Designing a minibinder against a cyanobacterial GAF domain

The starting design was a helical minibinder of 93 residues, modelled against a GAF domain-containing protein from Cyanophyceae.

Target sequence: MICFDQLIATLMQVMIENAGAETGALVLLEDNQLTVVAQCSGSRQCDLKKLAVADCATIPFSIIHSVEYTQETLALDDAVSESSFSTDPYIQHHQTRSLLCMPILKQNQLIGILYLENNLSTGVFTSDRLQVLKLLMTQAAISLENARSYEHLKD

Starting binder sequence: NIREYLEELLEELMEEFLDEDVLEEVKSDDAKDFMREMIDVFEENKDDPEKLLEKFQELGNEHAEKNPIITAILIIIVTAAVYRAYKSLANKQ

Predicted starting complex, target first:
């Protein structure tokens, strides 16, 4: 018995490992609302409890909101040093270094947002890694939509 | 032999990322056939990565009808393995 949560966990583990991230979160658009569906500290420790983005203390809301609005990938080499986001309470509190936030798009429609973070080093999310992650996310967007539709139709 | 290399990578990635119950599901004949078809598509299209990914999508849609979650998991794993195979090929040349 394999469920949608196992797909989410596998996706996050693969993305964290291939990006060189320390932590990550997956946000999905459900009923026109962004919901955090995974929060992962390392590749094997994912909390799949759902909560609203505004209630989630483990992600920088300003980063999520920016990507929701622009629908463009945002990569910061040293987030606490970026004037546009340095006042975000999460970024100030955690002194966030490298972050990557990517929209998950299907046919130019936003279906979710991926957030990845590494506070051990700056500049972790290089252009070569972004290229790989974009390929993985393109496949993931299609797979997530197909799997989510199947779960809703099952029984 | 790039095919054998990709097959070894797939086994390594599945053991690394998949829980035991998912591992049992991907050992089925249907899942093995799907992975073999994806490897065939890789060999036929390895010189055009954008076309390769389009072919992966087509194949995934054909196989998703009974178990789209397992199909989705396999597509993610195979895509990661293919990327690592491309990196290995570039390093040898």
């Amino acid at each position: 018995m394999i469920c949608f949560d196992q797909l989410i966990a596998t996706l996050m583990q693969v993305m964290i490992e291939n990006a060189g991230a320390e932590t990550g979160a997956l946000v999905l658009l459900e009923d026109n609302q962004l919901t955090v569906v995974a929060q992962c500290s390392g590749s094997r420790q994912c909390d799949l409890k759902k909560l609203a983005v505004a209630d989630c203390a483990t992600i920088p809301f300003s980063i999520i909101h920016s990507v929701e609005y622009t629908q463009e990938t945002l990569a910061l080499d040293d987030a606490v040093s970026e004037s546009s986001f340095s006042t975000d309470p999460y970024i100030q509190h955690h002194q966030t270094r490298s972050l990557l936030c990517m929209p998950i798009l299907k046919q130019n429609q936003l279906i979710g947002i991926l957030y990845l973070e590494n506070n051990l080093s700056t500049g972790v999310f290089t252009s070569d890694r972004l290229q790989v992650l974009k390929l993985l996310m393109t496949q993931a967007a299609i797979s997530l939509e197909n799997a989510r539709s199947y779960e809703h139709l099952k029984d | 032999n790039i095919r054998e290399y990709l097959e070894e990578l797939l086994e390594e990635l599945m053991e690394e990322f998949l829980d035991e119950d998912v591992l049992e599901e991907v050992k089925s004949d249907d899942a093995k056939d799907f992975m073999r078809e994806m490897i065939d598509v890789f060999e036929e299209n390895k010189d055009d990565p954008e076309k390769l990914l389009e072919k992966f999508q087509e194949l995934g849609n054909e196989h998703a009808e009974k178990n789209p979650i397992i199909t989705a998991i396999l597509i993610i794993i195979v895509t990661a393995a293919v990327y690592r195979a491309y990196k290995s090929l570039a390093n040898k040349q």

The binder's fifth helix lay across a largely hydrophobic surface formed by the target's N-terminal region (Ile2, Leu7, Leu11, Val14) and a helix running through Val132, Leu136, Gln139 and Ser143. Binder helices 1 and 2 flanked it on the N-terminal side, and helix 4 on the other. No binder here was made or tested; all structures and binding effects are predictions. Each design added mutations to the best binder so far, called the parent sequence.

The first design changed glutamine 57 to leucine and tyrosine 83 to glutamine. Gln57 had rested against the target's Ile142, and Tyr83 against its Val132. Predicted affinity was lower. No reliable bound arrangement emerged, so neither mutation could be blamed through its contacts, although glutamine is a poor chemical match for valine.

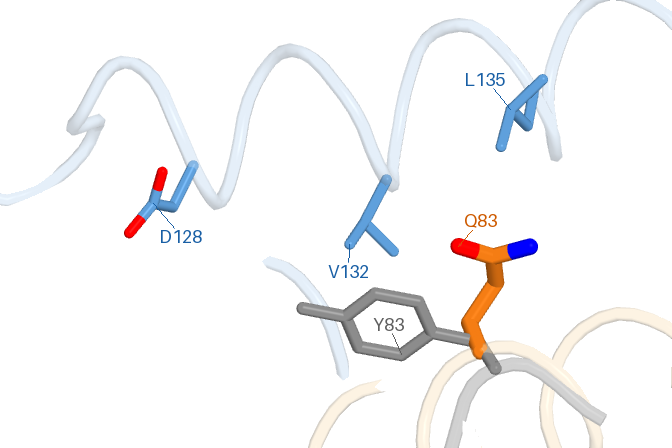
Tyrosine 83 to glutamine near target Asp128, Val132 and Leu135, with the old side chain gray, the new one orange and target residues blue. Dashes in these pictures mark polar contacts in a single prediction; some don't hold up in repeat predictions, and the text doesn't count them.

Aspartate 21 to leucine replaced a helix 2 residue that touched the target's Ile2 and hydrogen-bonded to its Gln6. The modelled interaction got weaker. Leucine kept the Ile2 contact, but its side chain cannot form hydrogen bonds, and losing the one to Gln6 was the likely cost.

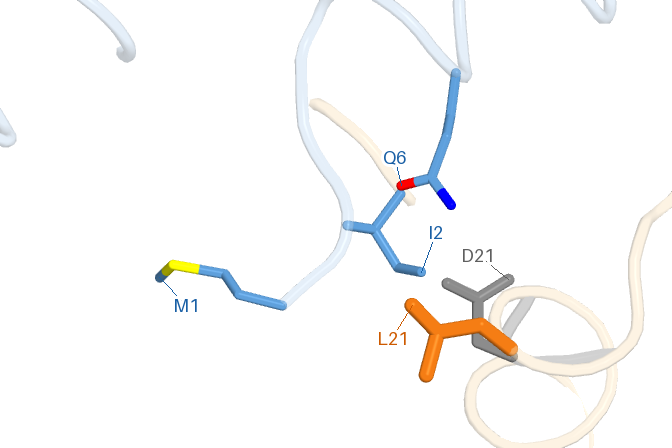
Aspartate 21 to leucine beside target Met1, Ile2 and Gln6.

Glutamate 16 to methionine came with alanine 72 to valine. Glu16 had a backbone hydrogen bond to the target's Arg44 and sat near its like-charged Glu17, while Ala72 lay against target Leu7 and Ser143. Predicted affinity fell sharply, and the binder could not be placed with confidence. A branched valine may have crowded the central helix, but the mutations were not separated.

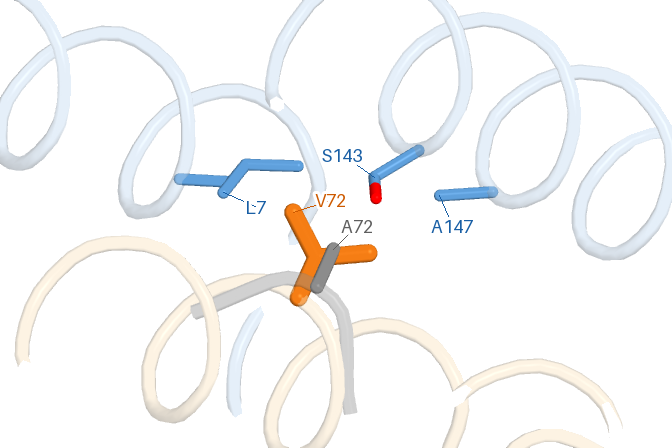
Alanine 72 to valine among target Leu7, Ser143 and Ala147.

Another design changed alanine 72 to glycine and tyrosine 83 to isoleucine, at the helix 5 positions facing target Leu7 and Ser143, and Val132, respectively. The modelled interaction became much stronger, and this became the parent sequence. The Gly72 backbone hydrogen-bonded to target Ser143, and Ile83 reached Leu136 as well as Val132. Binder Asp19, Ala64 and Ile69 gained contacts with target Gln6, Asn146 and Phe4, respectively, while Leu53 let go of Gln139. Glycine may have let the helix settle closer, and isoleucine may have suited the aliphatic patch, but their shares of the gain were unknown.

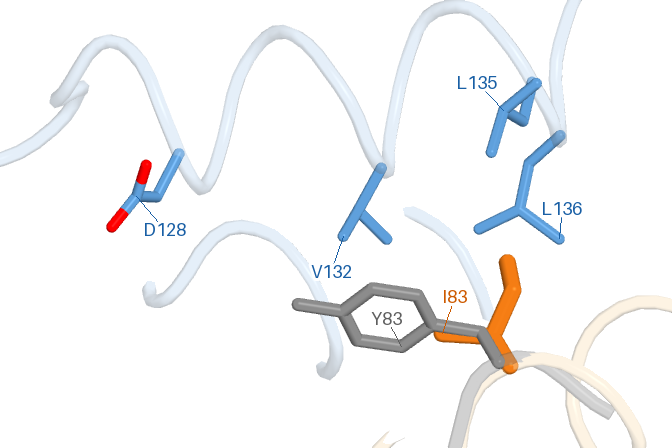
Tyrosine 83 to isoleucine near target Asp128, Val132, Leu135 and Leu136.

Isoleucine 70 to threonine altered a helix 5 residue with no consistent target contact in the parent sequence. Predicted affinity was essentially unchanged, and the mutation was not kept. Threonine only grazed the target's Ile2, suggesting a peripheral position. Binder Asp19 lost its hydrogen bond to target Gln6 at no evident cost.

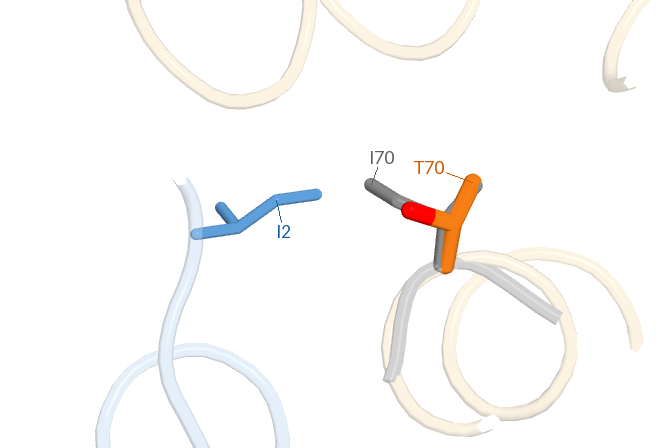
Isoleucine 70 to threonine beside target Ile2.

Phenylalanine 17 to tryptophan was paired with leucine 18 to valine. Phe17, in helix 1, had covered the target's Gln13, Val14 and Glu17, and the loop residue Leu18 had brushed its Thr10. The modelled interaction held about level, so the parent sequence stayed. Trp17 kept those contacts and hydrogen-bonded to target Glu17, which also formed a salt bridge with binder Arg84. Val18 lightly touched target Arg44, and the Asp19 bond was lost again. Polar contacts at an exposed edge compete with water, which may explain the lack of gain.

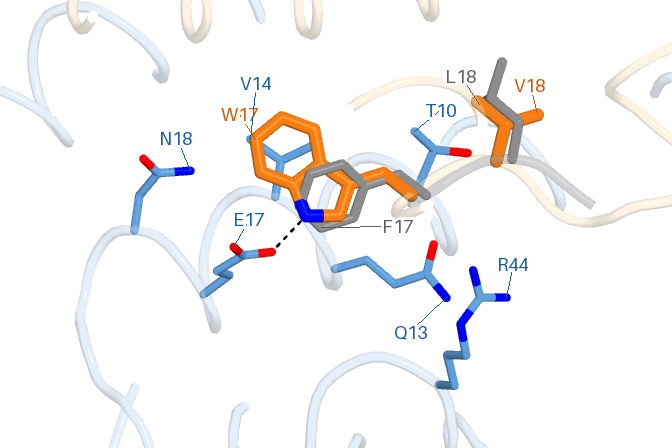
Phenylalanine 17 to tryptophan and leucine 18 to valine near target Thr10, Gln13, Val14, Glu17 and Arg44.

Leucine 18 to histidine changed that loop position, with its slight contact to target Thr10, on its own. This was expected to hurt binding badly. His18 lay against the target's Arg44 and hydrogen-bonded to it, but binder Phe17 shifted from target Val14 and Glu17 toward Thr10, and Ile76 lost target Ala140. The new bond apparently came at the price of hydrophobic packing.

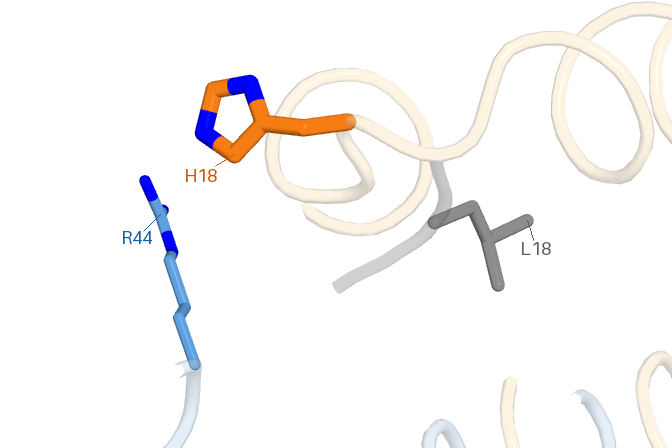
Leucine 18 to histidine beside target Arg44, with the old binder laid onto the new pose.

Alanine 64 to methionine lengthened a helix 4 side chain that met the target's Asn146. Predicted affinity dropped. Methionine still touched Asn146, but binder Asn61 lost its hydrogen bond to that residue and Ile76 lost target Ala140. The extra bulk probably pushed the surfaces apart.

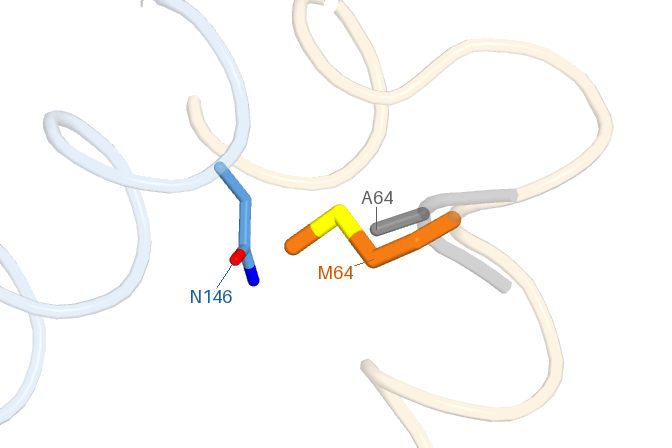
Alanine 64 to methionine beside target Asn146.

Isoleucine 73 to methionine and isoleucine 77 to histidine were made together in helix 5. Ile73 had contacted the target's Leu7, and Ile77 had skimmed its Thr10 and Val14. The result was a far weaker modelled interaction. Met73 spread over target Gln6, Leu7 and Thr10, His77 met Thr10, and binder Glu16 gained a salt bridge to Arg44. However, binder Phe17 came away from target Gln13, Val14 and Glu17, a loss that plausibly outweighed the additions.

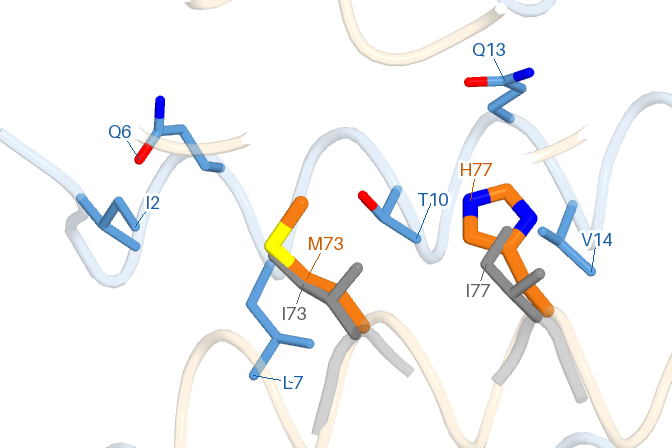
Isoleucine 73 to methionine and isoleucine 77 to histidine near target Gln6, Leu7, Thr10 and Val14.

Valine 22 to proline accompanied glutamine 57 to glutamate. Val22 had sat against the target's Ile2 and Gln6, and Gln57 against its Ile142. Predicted affinity was much lower. Pro22 made no lasting contact, Glu57 stayed on Ile142, and binder Ile76 lost target Ala140. Proline may have distorted helix 2, or a charge may have been unwelcome beside isoleucine.

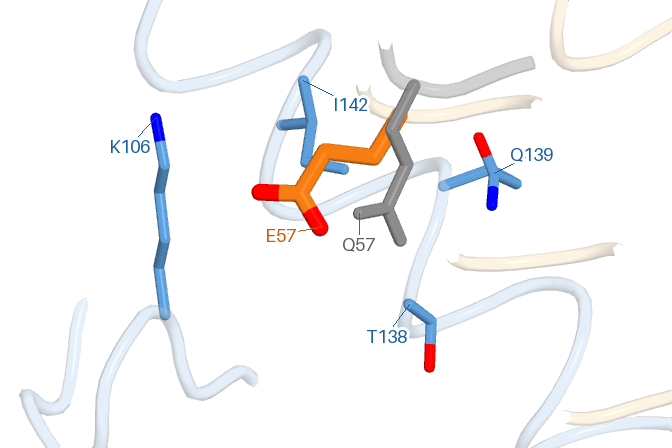
Glutamine 57 to glutamate near target Lys106, Thr138, Gln139 and Ile142.

The next design changed aspartate 19 to proline and glutamine 57 to arginine, replacing the loop's hydrogen-bond partner for target Gln6 and the neighbour of target Ile142. The pair was expected to hurt binding. Pro19 scarcely reached Gln6, Arg57 remained on Ile142, and binder Ile76 again lost target Ala140. Since the Asp19 bond had been dispensable before, a stiffened loop or the charge at 57 seemed a likelier cause.

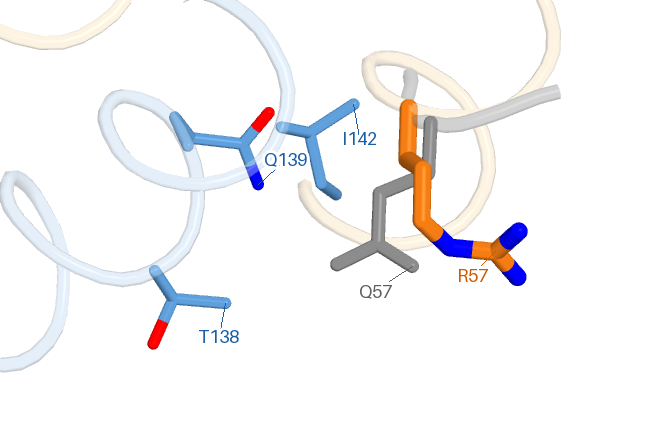
Glutamine 57 to arginine near target Thr138, Gln139 and Ile142.

Aspartate 21 to asparagine was combined with isoleucine 75 to tryptophan. Asp21 by now only brushed the target's Ile2 and Gln6, while Ile75, in helix 5, leaned on its Gln139. The modelled interaction weakened greatly. Asn21 remained marginal, and Trp75 hydrogen-bonded to Gln139 and reached Ile142. Yet binder Gly72 lost its bond to target Ser143, and Asp19 and Val22 lost Gln6. The large ring may have propped the helix away from the target.

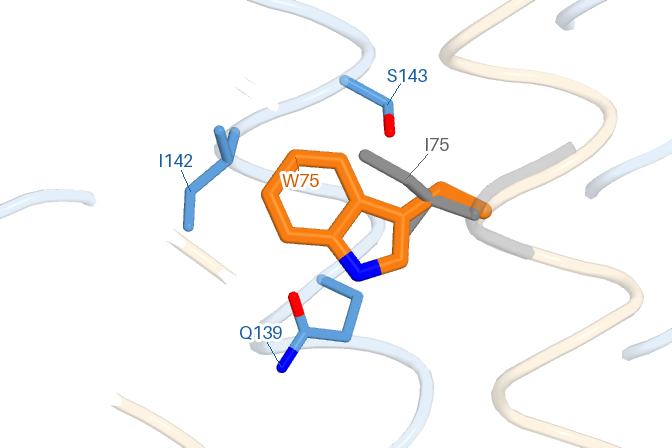
Isoleucine 75 to tryptophan near target Gln139, Ile142 and Ser143.

Isoleucine 69 to lysine and isoleucine 76 to valine both affected helix 5. Ile69 had nestled among the target's Ile2, Cys3, Phe4 and Ala147, and Ile76 among its Leu11, Val14 and Ala140. Predicted affinity plunged, and no dependable complex was obtained. Putting a charge in one hydrophobic pocket or underfilling the other could each have been responsible.

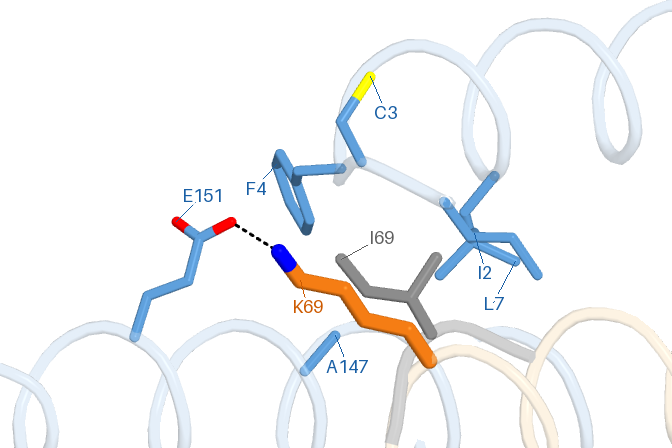
Isoleucine 69 to lysine among target Ile2, Cys3, Phe4, Leu7, Ala147 and Glu151.

Glutamate 25 to aspartate and alanine 64 to glutamate changed residues touching the target's Ile2 and Asn146, respectively. Together they weakened the modelled interaction. Asp25 retained Ile2 and Glu64 hydrogen-bonded to Asn146, but binder Gly72 and Ile76 lost target Ser143 and Ala140. As with methionine, a longer side chain at 64 may have disturbed the central helix.

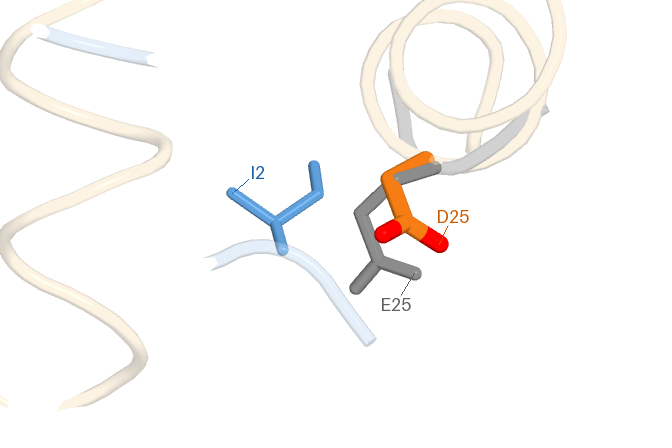
Glutamate 25 to aspartate beside target Ile2.

Isoleucine 75 to leucine reshaped the side chain lying against the target's Gln139. Predicted affinity was higher, and this design became the parent sequence. Leu75 touched both Gln139 and Ile142, while binder Gln57 gained a hydrogen bond to Gln139 and Ile76 reached target Ser143. Branching farther from the backbone probably let leucine extend to Ile142 without the bulk of tryptophan.

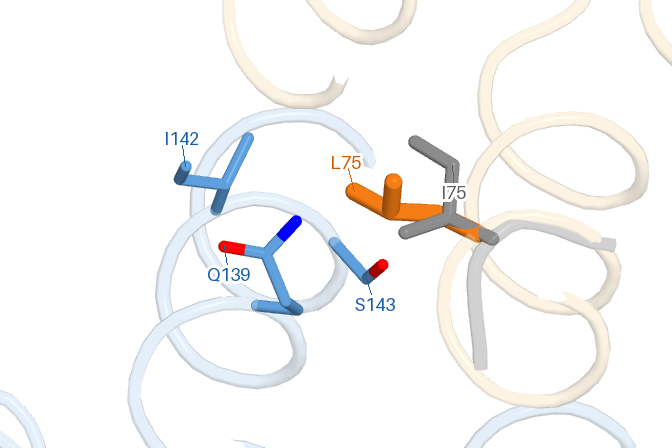
Isoleucine 75 to leucine near target Gln139, Ile142 and Ser143.

Phenylalanine 17 to tyrosine came with threonine 79 to serine. Phe17 had covered the target's Gln13, Val14 and Glu17, and Thr79, in helix 5, had met its Leu136 and Gln139. This combination was expected to hurt binding. Tyr17 kept its neighbours and hydrogen-bonded to Glu17, but Ser79 lost Leu136, and binder Leu18 and Ile70 lost target Thr10 and Ile2. The missing threonine methyl group was a plausible cause, though it was not isolated.

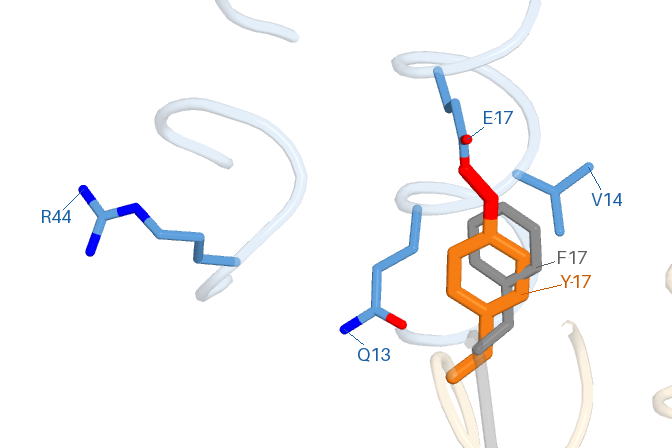
Phenylalanine 17 to tyrosine near target Gln13, Val14, Glu17 and Arg44.

The best design overall carried alanine 72 to glycine, isoleucine 75 to leucine and tyrosine 83 to isoleucine. Its interface was modelled with confidence, and its predicted affinity was much higher than at the start.

Final binder sequence: NIREYLEELLEELMEEFLDEDVLEEVKSDDAKDFMREMIDVFEENKDDPEKLLEKFQELGNEHAEKNPIITGILLIIVTAAVIRAYKSLANKQ

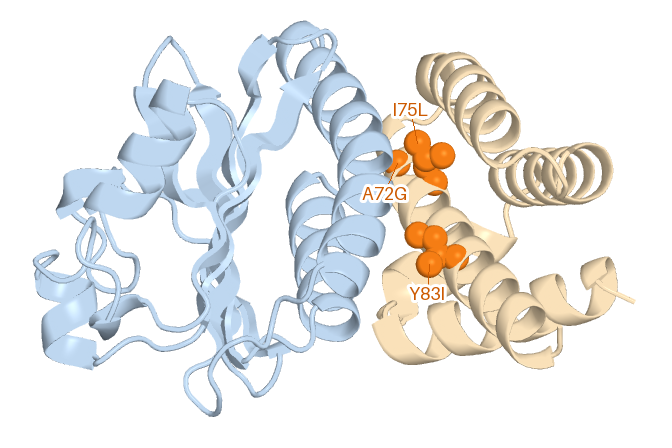
The final complex, with the target pale blue, the binder pale orange and side chains that differ from the start as orange spheres.

For this target, the predictions favored a closely seated fifth helix with mostly aliphatic side chains. Binder Ile69 filled the pocket around target Phe4, Ile73 met Leu7, and Ile76 covered Leu11, Val14 and Ala140. Leucine at 75 suited target Gln139 and Ile142, and Thr79 reached Leu136. Glycine at 72, facing target Ser143, and isoleucine at 83, facing Val132, Leu135 and Leu136, were favored as a pair. On the flanks, the preferred designs kept an aromatic ring at 17 over target Val14, valine at 22 by Ile2, a small alanine at 64, and neutral amides at 57 and 61 to bond with Gln139 and Asn146.

The predictions argued against histidine at 18 and bulk at 64. With less certainty, because the mutations came in pairs, they also disfavored larger residues at 72, 73 and 75, smaller ones at 76 and 79, histidine at 77, charge at 57 or 69, and proline at 19 or 22. New hydrogen bonds did not pay when they came with looser packing of binder Phe17 or the central helix.